Client: The target is an RNase H type-1 domain-containing protein from Candidatus Cloacimonadota: MNNNTYDIFFDGASRGNPGPSGAGAIVIHNGKPYLILSKYIGITTNNVAEYTALKEILLKLEPIIKDKKDIGLIIKCDSELVSKQLTGVYKIKNERLKYLAKGILKTLKRYGNWSITHIPREMNQIADSLATSAIKNALIALKTK

The starting antibody Fv, numbered sequentially along each chain, is: VH: QVQLQQSGPGLVKPSGTLSLTCAVSGATITYLSIWSWVRQSPGRGLEWIGGIYMLILTKYSPSLKSRVTMSVDQPKNQFSLHLTSVTAADTAVYYCARKEYHNSYWGQGTLVTVSS VL: DIQLTQSPSSLSVSVGDRVTITCRASQAISDDFAWYQQKPGKAPKLLLYAVDRLASGVPSRFSGSGSGTDFTLTISSLQPEDFATYYCQHSDRLTFFGGGTKVEIK

This is the structural model for those sequences.
């Protein structure tokens, strides 16, 4: 009996705030790695990078699961601020973050069973590595042009 | 009830390889926990050797990185430690551990002596 | 590399005493910070995580505080089962332990 639950880990990284930034995410399904995101996203802030990571992995996941029933999304991040902003505990004042959050929450409303949980950074090391590797690889590529 | 049971030789010759296995019962080895090895020598405190994160990422202590390998055998529900080129400085009690958000579970400890 | 320095290295105390143990990091660190208790012949046991949060089943007489470089474990009224060695830990990307503080009966 297959579980229709997807565990989503996301993180943003920035060299400076603002600075060169990366978005990292991994989806686990049936106990196995299912999708990854490792994307350089240009010069921005750490919080924008974190929101972008979630937005982008949800965009990757959506065409695969949109027609399935009883989908559960268990979303985890290592930012208390981001988790509380997306769950409505904290207000979002930054206009760019509001825009990103609005898109994320609209996507999540399509799935009646979702949660966002704050986890220790130690537990989020894959998503962190995907975000930081995206920055490193992009900076190397720019130098060789 | 989650239990971690260690096995492996307690005596290793200098320049040999230390090999330990941690068998897990009461839970399956999953991506939701951190699977680690820690050692403790006489007169020293605890020393982290390395950890396996999400069954994908393995990190090692910088001081041991060149000599250490850790692995998971999911079918056997076990994870293992290999430390090469051992010296007397590697004599210690070795622990395996499972770390979760609000809990940790530890093996019973294995004294490994490096001696001729 | 981050070094964690605990003080004192040992304490002689009586049941009922308030116990304070400090852990100082060589540079500012995040709140991925824990305390462990270890009794002779036993494996360490998680006591506190995230600086000030109690692990499952840990009594409320244990508390933690701190930020940056300075962290503290407090036992508000020592019980007979609290005689042990206590270790601090930082576990962001790599894991580091303090040298330990032995709490002994006076």
């Amino acid at each position: 009996m297959n579980n229709n639950t997807y565990d989503i880990f996301f993180d943003g990284a920035s060299r400076g705030n603002p600075g060169p930034s990366g978005a990292g995410a991994i989806v686990i399904h049936n106990g196995k790695p299912y999708l990854i995101l490792s994307k350089y996203i240009g010069i921005t802030t750490n919080n924008v990078a974190e929101y972008t990571a979630l937005k982008e992995i949800l965009l990757k996941l959506e065409p695969i699961i949109k027609d399935k029933k009883d989908i559960g999304l268990i979303i985890k991040c290592d930012s208390e601020l981001v988790s509380k902003q997306l769950t409505g505990v904290y207000k979002i004042k930054n206009e760019r973050l509001k825009y990103l959050a609005k898109g994320i929450l609209k996507t999540l409303k399509r799935y009646g069973n979702w949660s966002i949980t704050h986890i220790p950074r130690e537990m989020n090391q894959i998503a962190d590595s995907l975000a930081t590797s995206a920055i490193k690889n992009a900076l190397i590529a720019l130098k060789t042009k | 009830q989650v239990q971690l049971q260690q096995s492996g030789p307690g005596l290793v010759k200098p320049s040999g390889t230390l090999s330990l296995t941690c068998a897990v019962s009461g839970a399956t080895i999953t991506y939701l926990s951190i699977w680690s090895w820690v050692r403790q020598s006489p007169g020293r405190g605890l020393e982290w050797i390395g950890g396996i994160y999400m069954l994908i990422l393995t990190k090692y202590s910088p001081s041991l990185k060149s000599r250490v390998t850790m692995s998971v055998d999911q079918p056997k529900n076990q994870f293992s430690l290999h430390l090469t080129s051992v010296t007397a400085a590697d004599t210690a009690v070795y622990y395996c551990a499972r770390k979760e958000y609000h809990n940790s579970y530890w093996g019973q400890g294995t004294l490994v002596t490096v001696s001729s | 590399d981050i070094q964690l320095t605990q003080s004192p290295s040992s304490l002689s105390v009586s049941v009922g005493d308030r116990v304070t143990i400090t852990c100082r990091a060589s540079q500012a660190i995040s709140d991925d910070f824990a305390w462990y208790q270890q009794k002779p012949g036993k494996a360490p046991k998680l006591l506190l995580y995230a600086v000030d949060r109690l692990a499952s089943g840990v009594p409320s007489r244990f508390s933690g505080s701190g930020s940056g470089t300075d962290f503290t474990l407090t036992i508000s009224s020592l019980q007979p089962e609290d005689f042990a060695t206590y270790y601090c830990q930082h576990s962001d990307r790599l894991t580091f332990f303090g040298g330990g503080t032995k709490v002994e009966i006076k």

Consultant: Every structure and outcome here comes from prediction rather than measurement.

Client: Heavy-chain I34 rests against target E122 and M123, and heavy-chain Y53 against target Q125. I'd welcome your opinion on whether I34W with Y53F pushes predicted affinity up or down.

Consultant: Far down, with no reliable binding pose. Tryptophan may be too bulky, though the lost hydroxyl could also matter.

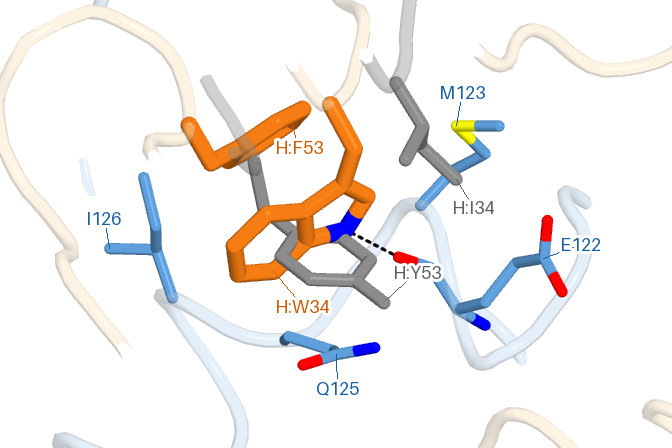
Heavy-chain I34W and Y53F beside target E122, M123, Q125 and I126, with old side chains gray, new ones orange and target residues blue. Each close-up shows one of several predicted models, with close polar atoms joined by dashes; only those that persist from model to model count as bonds in the text.

Client: Light-chain S91 hydrogen-bonds to target E122, which light-chain T95 grazes. Do S91D and T95R, plus heavy-chain Y53F, render predicted binding less effective?

Consultant: Yes, much less, and the model cannot place the antibody confidently. Aspartate may repel target E122, but no change is isolated.

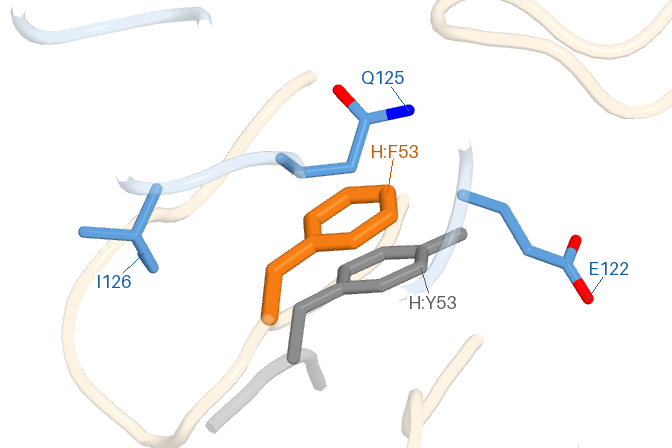
Heavy-chain Y53F beside target E122, Q125 and I126.

Client: Heavy-chain Y31 hydrogen-bonds to target D7 and contacts F9, I28 and G31; heavy-chain Y101 meets target P120. Is predicted binding gained or reduced with heavy-chain Y31L, I34P and Y101F?

Consultant: Greatly reduced, without a dependable pose. Leucine cannot make that side-chain hydrogen bond, and proline may distort the loop.

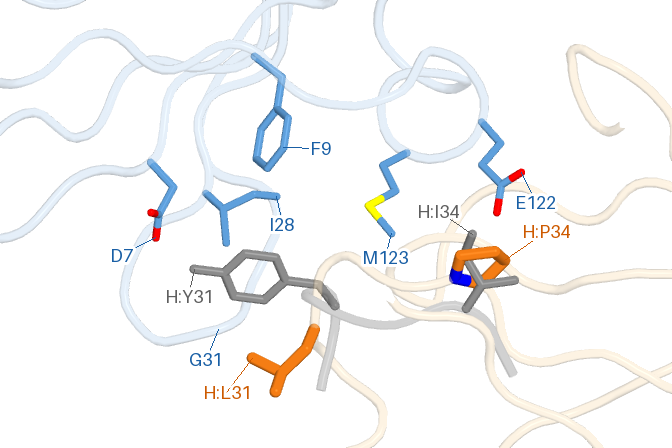
Heavy-chain Y31L and I34P near target D7, F9, E122 and M123.

Client: Heavy-chain L57 lies against target Q125 and I126. Judge L57I with light-chain S91R: does modelled binding drop?

Consultant: Yes, steeply, leaving the pose uncertain. Mutants with either charge at light-chain 91 fare badly, so space may be limiting, though both carry other changes.

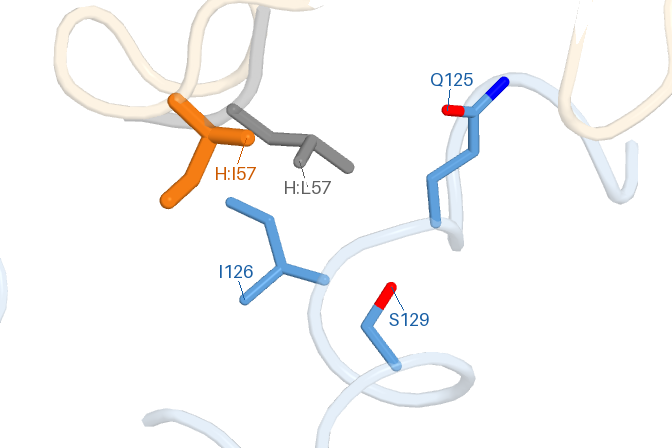
Heavy-chain L57I beside target Q125, I126 and S129.

Client: The backbone of light-chain D92 hydrogen-bonds to target Q125. Does D92Q with heavy-chain Y53H push expected affinity up or down?

Consultant: Down, with no trustworthy pose to explain it. Glutamine could keep a backbone bond, so the lost charge or tyrosine may matter more.

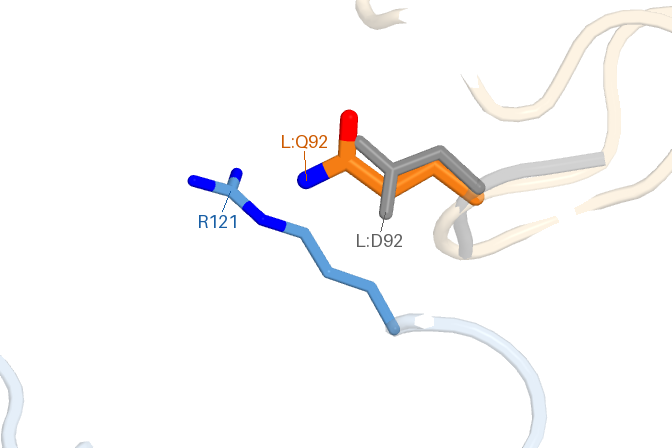
Light-chain D92Q beside target R121.

Client: Heavy-chain T28 has no lasting target contact, heavy-chain K59 hydrogen-bonds to target Q125, and light-chain R93 salt-bridges target D128. Do T28S, K59R and R93K make predicted binding less effective?

Consultant: No, more effective, and this mutant replaces the starting design as the parent. Both polar links survive. Heavy-chain L32 takes over from Y31 against target F9, and heavy-chain Y53 reaches target E122. Keeping the charges while altering their reach may improve the fit.

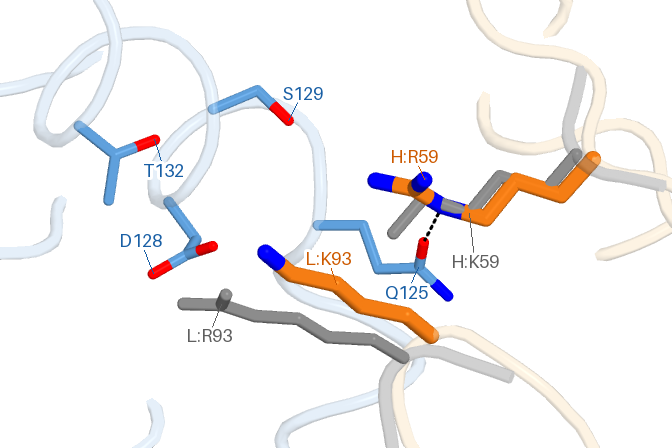
Light-chain R93K and heavy-chain K59R near target Q125 and D128.

Client: Light-chain D32 hydrogen-bonds to the backbone of target R121, and light-chain K93 pairs with target D128. Is modelled binding gained or reduced with D32G, K93M and heavy-chain Y53R?

Consultant: Sharply reduced, and no convincing pose emerges. Removing two polar anchors is a plausible cause, as is replacing the tyrosine.

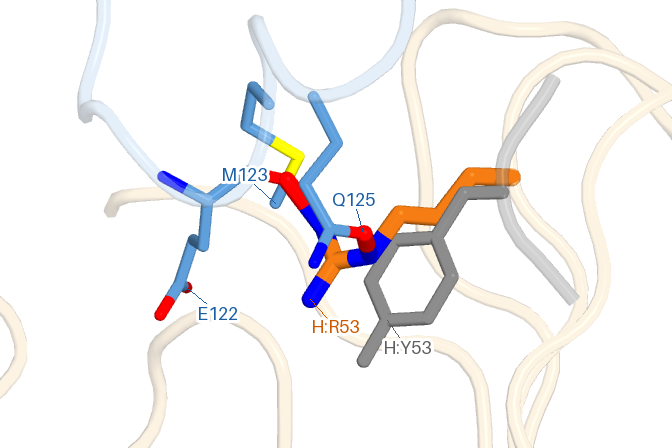
Heavy-chain Y53R beside target E122, M123 and Q125.

Client: Heavy-chain Y101 now hydrogen-bonds to target K76 and contacts I119 and M123. Heavy-chain H102 has no steady partner, and light-chain S30 skims target R121. Judge Y101D, H102Y and S30N: does predicted binding drop?

Consultant: No, it climbs, making this the parent. Heavy-chain D101 salt-bridges target K76, while heavy-chain Y102 covers target I119 and P120. Target R121 gains packing from light-chain N30 and a salt bridge from light-chain D31. Charge pairing and aromatic cover probably help, although light-chain R53 now approaches the similarly charged target K84.

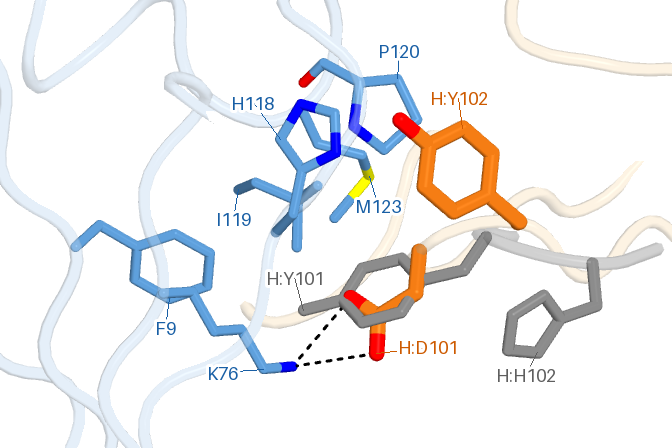
Heavy-chain Y101D and H102Y near target K76, I119 and P120.

Client: Light-chain R53 also salt-bridges target E80, and heavy-chain I34 still touches target E122 and M123. Do R53K and I34A push computed affinity up or down?

Consultant: Far up, and this becomes the parent. Light-chain K53 keeps the bridge without approaching target K84. Heavy-chain A34 retains target M123, heavy-chain Y53 hydrogen-bonds to target E122, and heavy-chain Y31 gains a backbone bond with target G31, though light-chain D92 loses its bond to target Q125. Less crowding and less repulsion may both contribute.

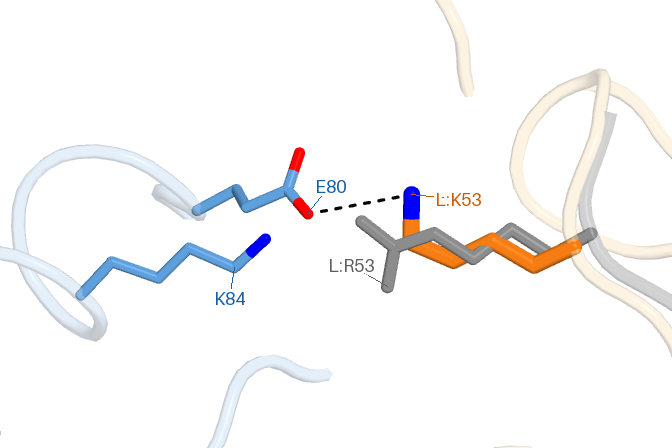
Light-chain R53K near target E80 and K84.

Client: Heavy-chain L57 contacts target Q125 and I126, and heavy-chain R59 hydrogen-bonds to that glutamine. Do L57F and R59Y render expected binding less effective?

Consultant: Yes, far less. Both new residues keep those partners, but heavy-chain Y31 loses target I28 and G31, including the backbone bond. Two added rings may shift the heavy chain out of position.

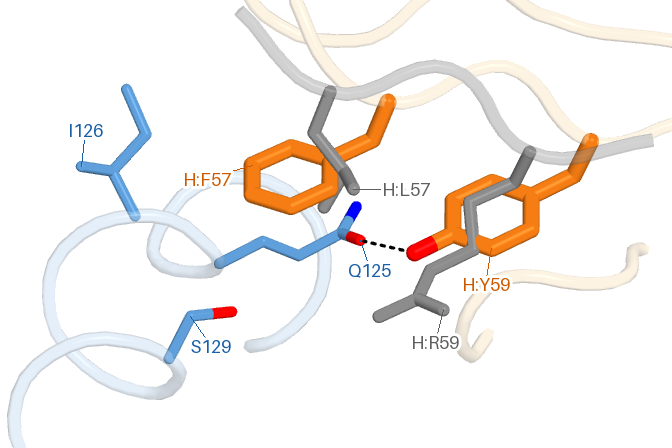
Heavy-chain L57F and R59Y beside target Q125, I126 and S129.

Client: Heavy-chain I56 touches target I126, while heavy-chain D101 bridges to target K76 and contacts I119. Is predicted binding gained or reduced with I56L and D101T?

Consultant: Reduced. Leucine keeps its partner, but threonine meets only target P120, and heavy-chain Y102 leaves target I119 and P120. The lost salt bridge and aromatic cover are likely reasons.

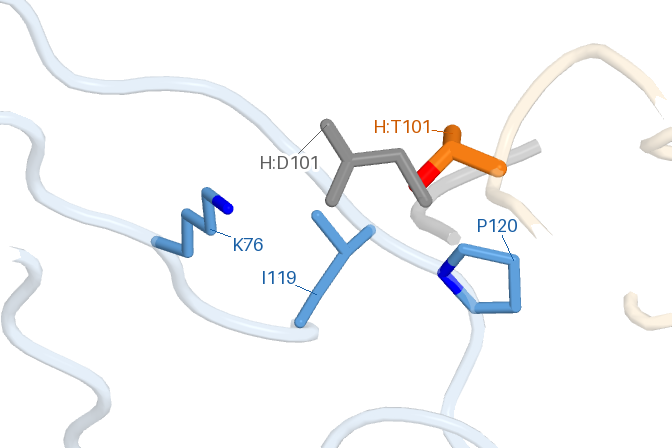
Heavy-chain D101T near target K76, I119 and P120.

Client: Heavy-chain S33 just brushes target M123, and light-chain N30 rests on target R121. Judge S33V and N30S with heavy-chain I56L: does modelled binding drop?

Consultant: Yes, it drops. Valine adds little contact, serine only grazes target R121, and heavy-chain Y31 loses its backbone bond. These losses may outweigh leucine's added contact with target P33.

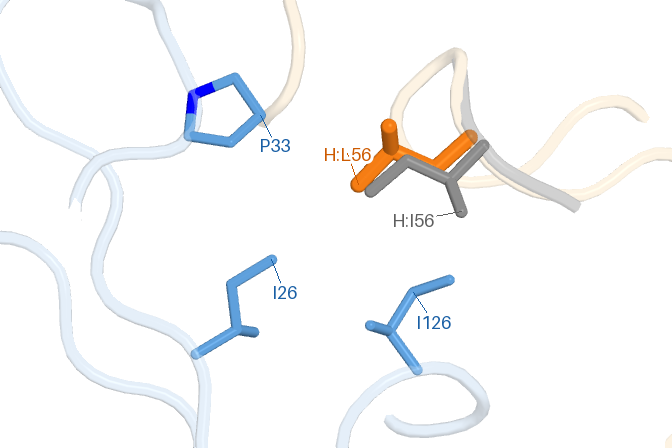
Heavy-chain I56L near target I26, P33 and I126.

Client: Heavy-chain L32 sits against target D7, F9 and I28. Does L32E, with the heavy-chain reversions R59K and Y102H, push predicted affinity up or down?

Consultant: Far down. Glutamate gives up that packing and lies near the acidic target D7. Lysine keeps the bond to target Q125, while histidine trades cover of target I119 and P120 for a hydrogen bond to the H118 backbone. Repulsion and lost hydrophobic contact probably combine.

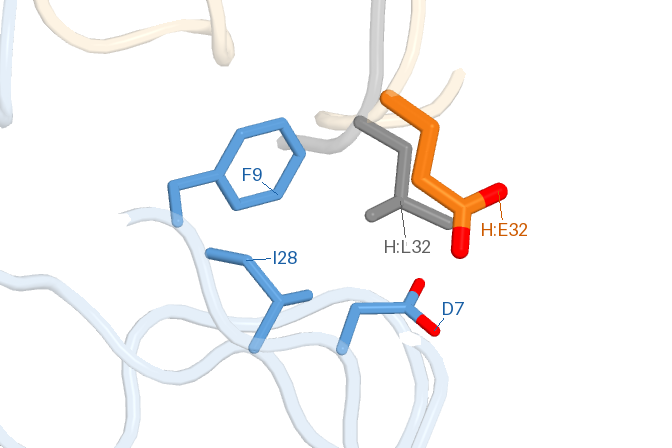
Heavy-chain L32E beside target D7, F9 and I28.

Client: Target E122 takes a salt bridge from heavy-chain K99 and a hydrogen bond from light-chain S91; light-chain D31 pairs with target R121. Do K99N, S91H and D31Q render computed binding less effective?

Consultant: Yes, less effective. Histidine keeps the hydrogen bond and reaches target P120, but both salt bridges vanish, which likely explains the decline.

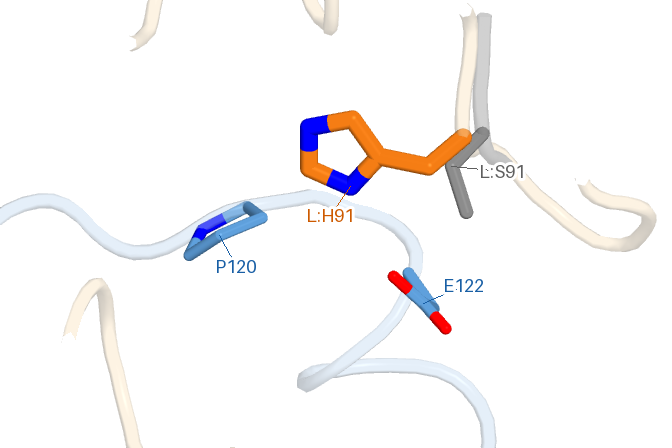
Light-chain S91H near target P120 and E122.

Client: Which design is best overall, and what does this target want?

Consultant: The parent that adds heavy-chain I34A and light-chain R53K, predicted to bind far better than the start. It also carries heavy-chain T28S, K59R, Y101D and H102Y, and light-chain S30N and R93K: VH: QVQLQQSGPGLVKPSGTLSLTCAVSGASITYLSAWSWVRQSPGRGLEWIGGIYMLILTRYSPSLKSRVTMSVDQPKNQFSLHLTSVTAADTAVYYCARKEDYNSYWGQGTLVTVSS VL: DIQLTQSPSSLSVSVGDRVTITCRASQAINDDFAWYQQKPGKAPKLLLYAVDKLASGVPSRFSGSGSGTDFTLTISSLQPEDFATYYCQHSDKLTFFGGGTKVEIK

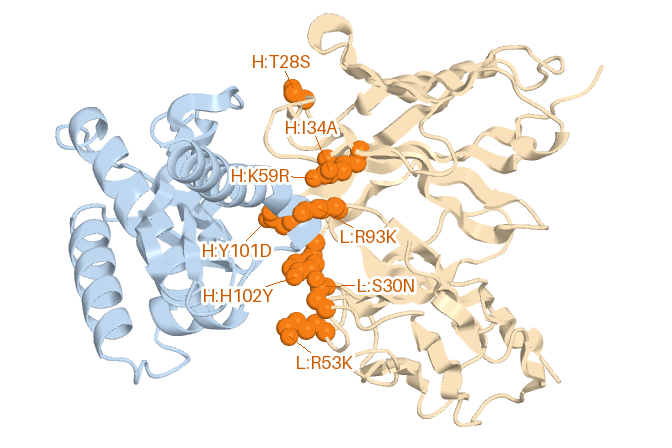
The final complex, with the target pale blue, the binder pale orange and side chains that differ from the start as orange spheres.

Consultant: The predictions favor complementary charges: lysines at heavy-chain 99, light-chain 53 and light-chain 93 for target E122, E80 and D128, respectively; aspartate at heavy-chain 101 for target K76; and aspartates at light-chain 31 and 32 for target R121.

They also favor heavy-chain Y31, L32, M54, I56 and L57 across the hydrophobic surface around target F9, I28 and I126, and heavy-chain Y102 over target I119 and P120. Heavy-chain Y53 and light-chain S91 supply hydrogen bonds to target E122, and heavy-chain R59 one to target Q125.

They disfavor bulk at heavy-chain 34 or light-chain 91, paired aromatics at heavy-chain 57 and 59, an acid beside target D7, and broken salt bridges. Every mutant combines changes, so each individual preference remains an inference.